An exposed loop tryptophan, close to a methionine on a strand, marked the binding site on the DUF1963 domain-containing protein of Novosphingobium chloroacetimidivorans. The site was otherwise made of loops, including an acidic stretch and a short run of small residues between two arginines. The binder was a 93-residue, three-helix minibinder. Every structure and outcome here reflects a model's prediction of the interface, and none came from a lab measurement.

Target sequence: MAIDWQKLPERGSALPFNGDQVLLAVPNRLASGRTDPDFPYELHLARWDDDEGMWATNETDDETDGILWLAAAAPTFWAEIDLPY

Starting binder: NSDDEAIAELERLLASAREVVRRGVRELAKEASPEEALEILTDHAYVLTSIALDRVLRKVRGDDEQRRTLRAIADDAYDRIVAEVRDEIERNQ

Here is the predicted structure of the unmutated complex.
Amino acid sequence: MAIDWQKLPERGSALPFNGDQVLLAVPNRLASGRTDPDFPYELHLARWDDDEGMWATNETDDETDGILWLAAAAPTFWAEIDLPY
Amino acid sequence: NSDDEAIAELERLLASAREVVRRGVRELAKEASPEEALEILTDHAYVLTSIALDRVLRKVRGDDEQRRTLRAIADDAYDRIVAEVRDEIERNQ
Repeated sequence: MAIDWQKLPERGSALPFNGDQVLLAVPNRLASGRTDPDFPYELHLARWDDDEGMWATNETDDETDGILWLAAAAPTFWAEIDLPY
Repeated sequence: NSDDEAIAELERLLASAREVVRRGVRELAKEASPEEALEILTDHAYVLTSIALDRVLRKVRGDDEQRRTLRAIADDAYDRIVAEVRDEIERNQ
């Protein structure tokens, strides 16, 4: 079964989930702005943080030693994840 | 003061984002229709201005008024960049 990618809503629309952890697809962009055809996406596990207006990933930001945050607009698709339990 | 420093940093990052997007106009003129170029560059401008904003917002956590001001600055910059891109694409036809 392939991952069921859903397109994220346009800016200003309600997000389609309850703040649970989701899989995000963030486009890898060339200097032109076009998506890299060989490596089109970077994948992240993250949850939406209403207070910050950003995605909180499970990763550490090397620059701050804190949470690696993704901008609201950075991902273009999301998918639900089924935990193994 | 720290308020002025945050705004100055955001303006610098937004100017850099503007230059990246404008370079994209020149790159895409070689290979994309005006409609495709506008779509790609509008989306790219949104992402780049959002990244610029988020970098500054992480430094001013807990100051809701300043955060709202910074968001307004970034939104205005996005709108201006898109208008410039649209105008430049139309002139290149």

## Design 1: position 61

Carrying tyrosine in place of Arg61, the binder was predicted to bind much like the starting design, which remained the running best. The arginine, in a binder loop, had formed a salt bridge with target Glu52, which the tyrosine only grazed. That bridge seemed dispensable, perhaps because binder Arg67 also paired with Glu52.

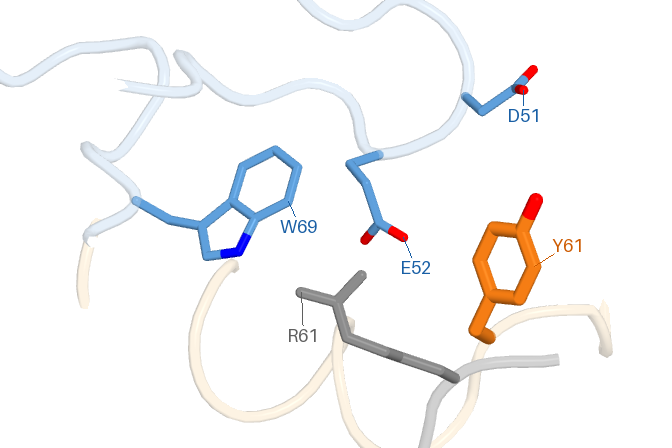
Tyrosine (orange) in place of Arg61 (gray), with target Asp51, Glu52 and Trp69 (blue). The close-ups each come from a single predicted structure, whose polar contacts are dashed; the discussion ignores those that don't recur across predictions.

## Design 2: position 54

Predicted affinity with valine in place of Asp54 turned out higher, and this became the running best. On helix 2, the aspartate had rested against target Met54 and Ala71. Valine kept both and added Trp69 and Leu70. Burying a carboxylate costs it its water, so a small hydrocarbon probably suited this greasy patch better.

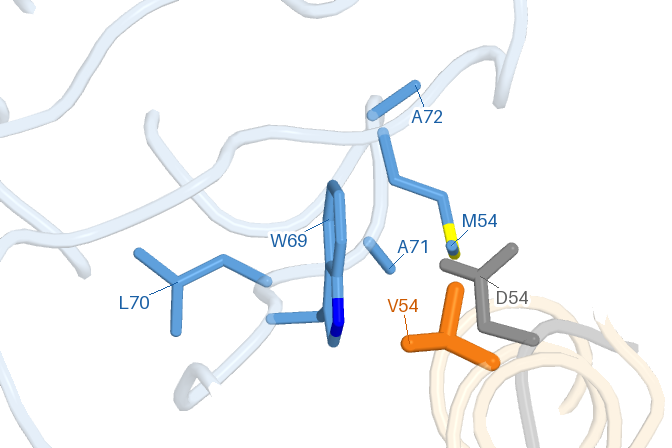
Valine in place of Asp54, with target Met54, Trp69, Leu70 and Ala71.

## Design 3: position 44

With tyrosine in place of His44, modelled affinity fell sharply, and the edit was dropped. The helix 2 histidine had lain against target Arg29, Ala31 and Gly33, hydrogen bonding to the backbone of the latter two. Tyrosine touched Arg29, Ser32 and Gly33 but lost those bonds. Its longer ring probably fitted the loop poorly.

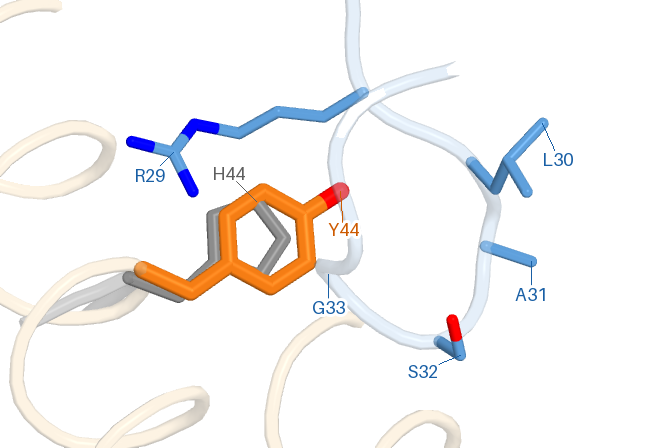
Tyrosine in place of His44, with the target loop from Arg29 to Gly33.

## Design 4: position 40

Once the binder took on tryptophan in place of Ile40, its predicted engagement was severely impaired, and isoleucine stayed. That helix 2 residue had sat against target Gly33. The model could not place the edited binder reliably, so there were no new contacts to read. The rigid double ring may have been too bulky.

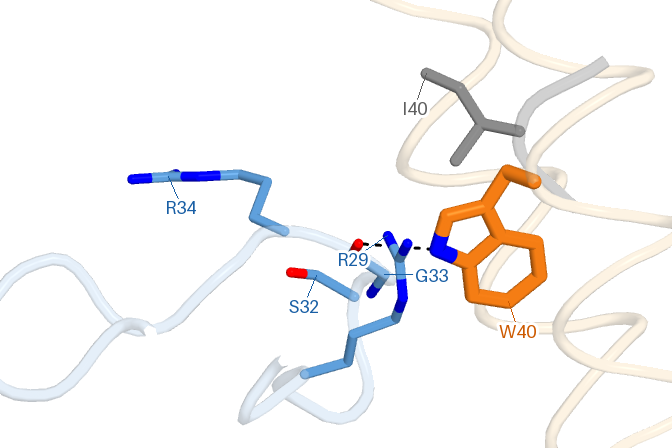
Tryptophan in place of Ile40, with target Arg29, Ser32, Gly33 and Arg34.

## Design 5: position 51

Aspartate in place of Ile51 probably made a better binder, by the model's reckoning, and was carried forward. The helix 2 isoleucine had only brushed target Ala71, and aspartate brushed Ala71 and Ala74. Elsewhere, binder Leu28 and Ile40 settled against target Arg34, while His44 lost its hydrogen bond to target Ala31. These contacts did not clearly explain the gain.

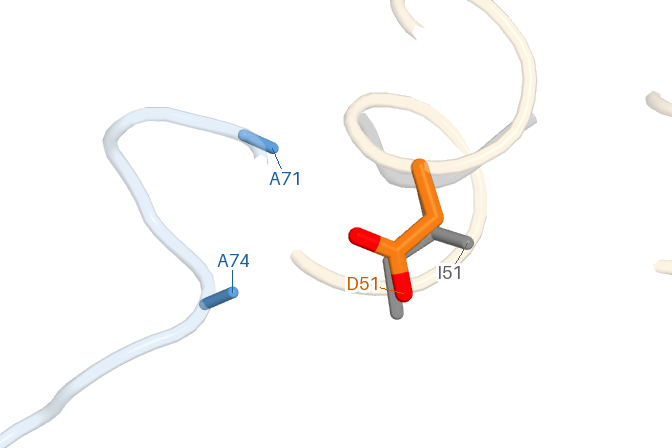
Aspartate in place of Ile51, with target Ala71 and Ala74.

## Design 6: position 75

Swapping in glutamate in place of Asp75 left predicted binding about equal, and the running best stood. Neither side chain at this helix 3 position made lasting contact with the target, so lengthening it while keeping the charge presumably had little to act on.

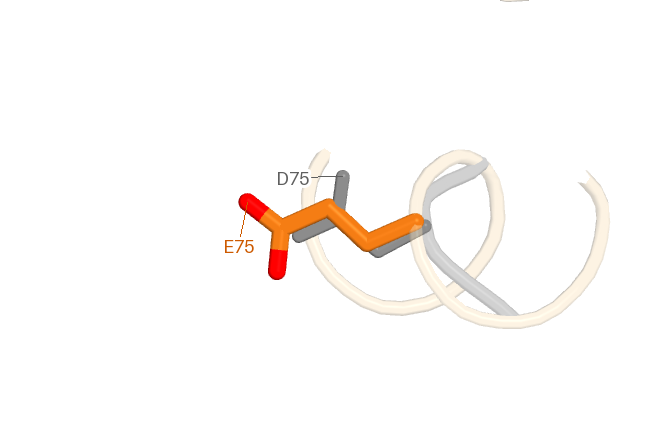
Glutamate in place of Asp75, with no target residue near enough to draw.

## Design 7: position 54

Carrying leucine in place of Val54, the binder was expected to bind worse than the running best, so valine stayed. Leucine met the same target residues: Met54, Trp69, Leu70 and Ala71. However, the salt bridges from binder Asp43 to target Arg29 and from binder Arg55 to target Glu63 disappeared. The extra carbon may have nudged the helix out of position.

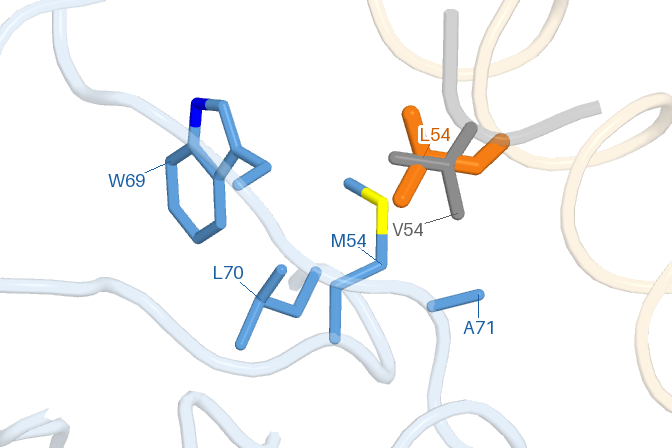
Leucine in place of Val54, with target Met54, Trp69, Leu70 and Ala71.

## Design 8: position 36

Computed affinity with aspartate in place of Glu36 was essentially unchanged, and the edit was not kept. The helix 2 glutamate had formed a salt bridge with target Arg34, whereas the shorter aspartate made no stable contact. This pairing apparently contributed little, as is common for salt bridges exposed to water.

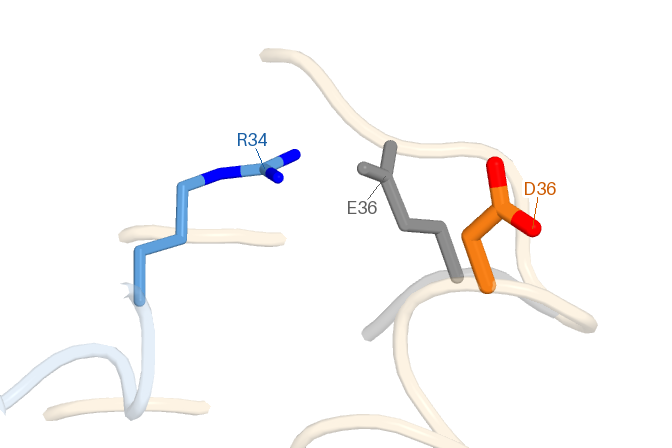
Aspartate in place of Glu36, with target Arg34.

## Design 9: position 40

With tyrosine in place of Ile40, predicted affinity held, as did the running best. Isoleucine had touched target Gly33 and Arg34, and tyrosine touched only Arg34. Binder Val20 and Leu41 gained contacts with target Ala31 and Ser32, respectively, and His44 regained its bond to the Ala31 backbone. This single ring was accommodated, though with no net benefit.

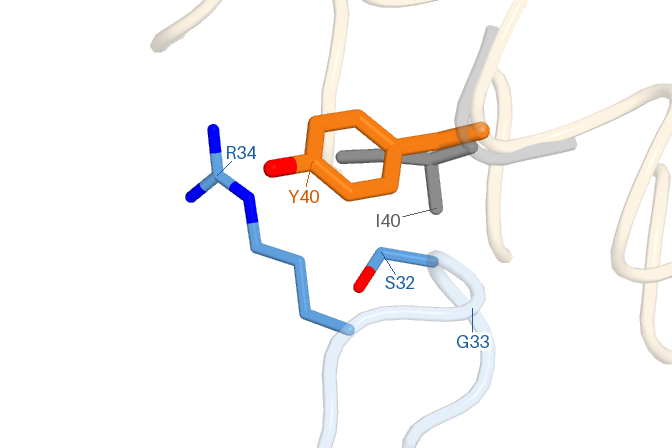
Tyrosine in place of Ile40, with target Ser32, Gly33 and Arg34.

## Design 10: position 32

When the binder took on arginine in place of Ala32, its modelled engagement was greatly impaired, and the edit was discarded. The alanine, in the loop after helix 1, had just skimmed target Arg34. Arginine brought a positive charge close to that residue, and binder Glu36 lost its bridge to it. Repulsion was the likelier cause, since losing that bridge had cost little in design 8.

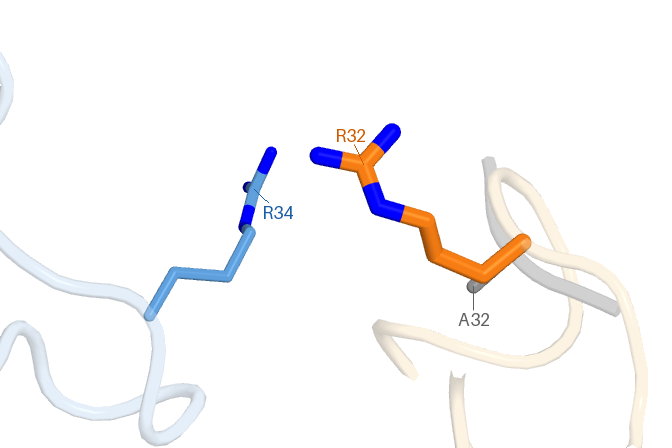
Arginine in place of Ala32, with target Arg34.

## Design 11: position 44

Isoleucine in place of His44 gave what the model judged a far worse binder, so histidine stayed. In the running best it lay against target Arg29 and Gly33, but with isoleucine no dependable binding arrangement emerged. Taken with the tyrosine result, this suggested that the loop needed a compact, flat, polar ring.

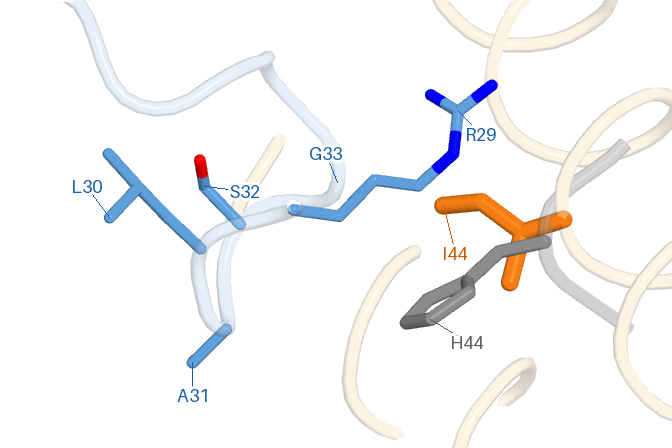
Isoleucine in place of His44, with the target loop from Arg29 to Gly33.

## Design 12: position 58

Swapping in isoleucine in place of Arg58 produced a stronger predicted binder, the new running best. The helix 2 arginine had formed salt bridges with target Asp61 and Glu63 and touched Thr64. Isoleucine gave these up to nestle against target Met54 and Trp69, beside binder Val54, which lost contact with target Leu70. Covering more of the hydrophobic patch seemingly outweighed the charge pairs.

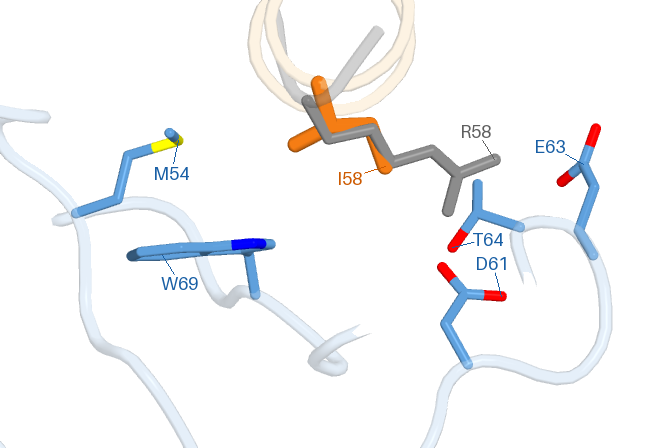
Isoleucine in place of Arg58, with target Met54, Asp61, Glu63, Thr64 and Trp69.

## Design 13: position 54

Carrying phenylalanine in place of Val54, the binder was predicted to bind far worse, and the running best stood. The ring kept valine's contacts with target Met54, Trp69 and Ala71 and added Leu70, while binder Tyr78 lost its hydrogen bond to target Arg11. As with leucine, the likely trouble was too much bulk.

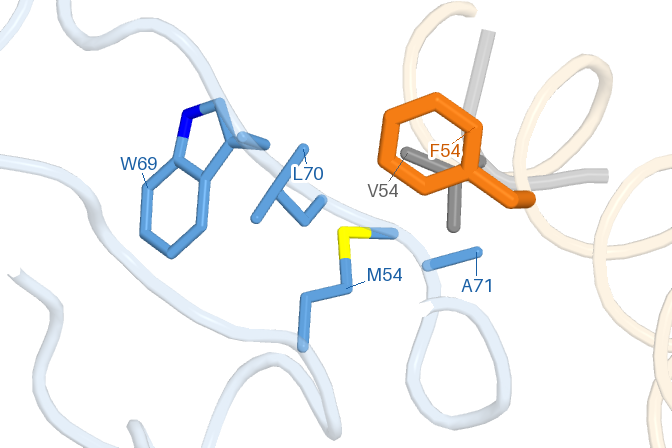
Phenylalanine in place of Val54, with target Met54, Trp69, Leu70 and Ala71.

## Design 14: position 36

Predicted affinity with aspartate in place of Glu36, now on the newer running best, again came out about the same, and glutamate stayed. The salt bridge to target Arg34 vanished once more, reinforcing the impression that it was optional.

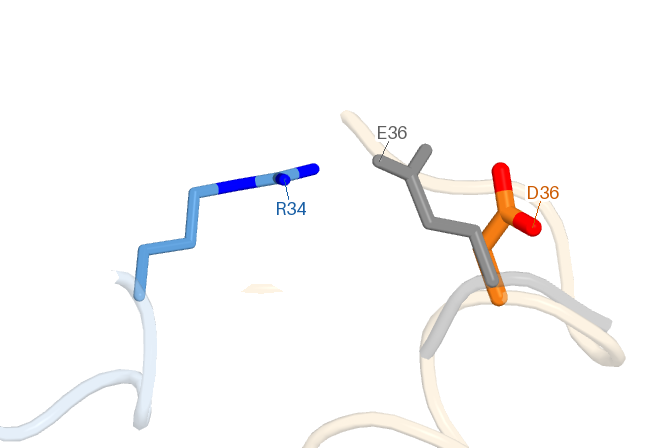
Aspartate in place of Glu36, with target Arg34.

## Design 15: position 54

With tryptophan in place of Val54, computed affinity dropped steeply, and the edit was set aside. Like valine, it touched target Met54, Trp69 and Ala71. Target Arg11 lost its hydrogen bond with binder Tyr78 and paired with binder Asp75. Every larger replacement for valine had fared worse, the aromatics most of all, which pointed to limited room.

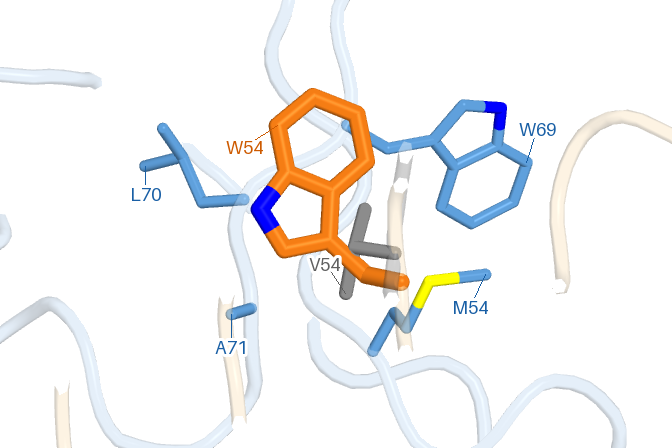
Tryptophan in place of Val54, with target Met54, Trp69, Leu70 and Ala71.

## Design 16: position 28

Once the binder took on tyrosine in place of Leu28, its expected engagement was much impaired, so leucine stayed. Both helix 1 side chains lay against target Ser32 and Arg34. With tyrosine, binder Glu27 lost contact with Ser32, and binder Glu31 lost its salt bridge to Arg34. The ring may have crowded this loop, though the contacts hardly accounted for so large a drop.

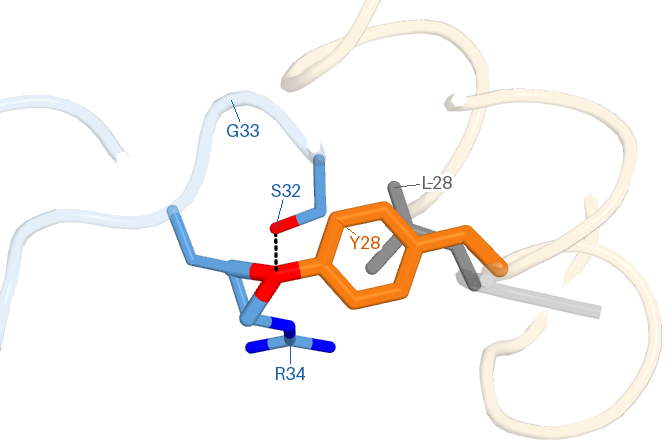
Tyrosine in place of Leu28, with target Ser32, Gly33 and Arg34.

## Design 17: position 40

Methionine in place of Ile40 made a better binder in the prediction and was kept. Where isoleucine had touched target Gly33 and Arg34, methionine lay along Arg34 alone. Binder Val20 and Leu41 reached target Ala31 and Ser32, respectively, and His44 bonded to the Ala31 backbone. Tyrosine had brought the same gains without improvement, so methionine's advantage may have come from a slim, flexible chain that could follow the arginine.

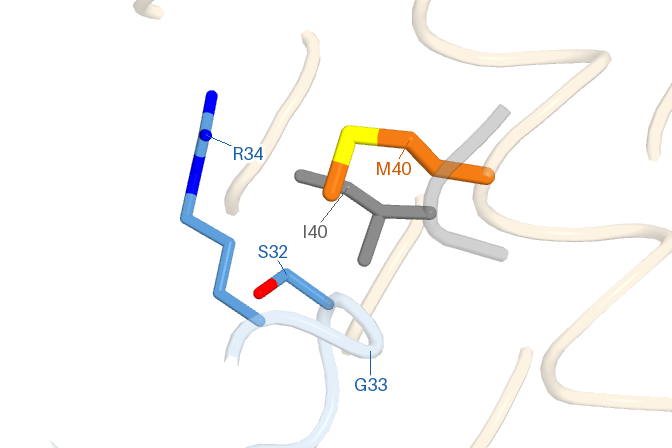
Methionine in place of Ile40, with target Ser32, Gly33 and Arg34.

## Overall result

Design 17 was the best overall, combining Met40, Asp51, Val54 and Ile58. It was predicted to bind far better than the start, with a confidently modelled interface.

Final binder: NSDDEAIAELERLLASAREVVRRGVRELAKEASPEEALEMLTDHAYVLTSDALVRVLIKVRGDDEQRRTLRAIADDAYDRIVAEVRDEIERNQ

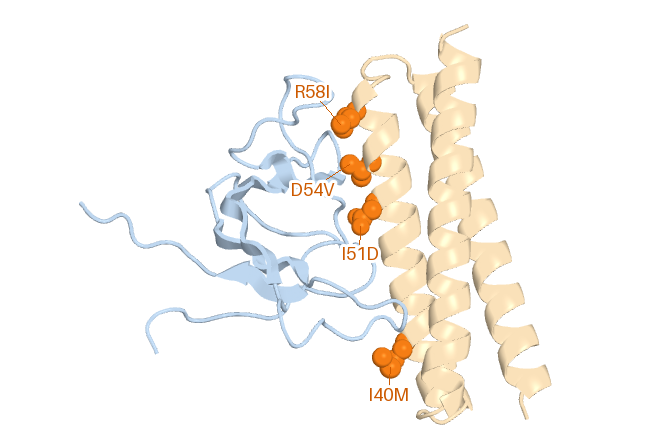
The final complex, with the target pale blue, the binder pale orange and side chains that differ from the start as orange spheres.

## What the target wanted

The predictions favored a binder whose second helix held two areas. At the hydrophobic patch of target Met54, Trp69 and Ala71, they preferred valine at binder position 54 and isoleucine at 58 over the original charged residues. At the target loop from Arg29 to Arg34, they preferred histidine at binder position 44, which could hydrogen bond to the backbone, along with flexible methionine at 40 and leucine at 28. Aspartate was favored at binder position 51, for unclear reasons.

Salt bridges from binder positions 36 and 61 appeared individually expendable. The things to avoid, by these predictions, were hydrophobic side chains larger than valine at binder position 54, tyrosine or isoleucine at 44, tryptophan at 40, tyrosine at 28, and a positive charge at 32, next to target Arg34.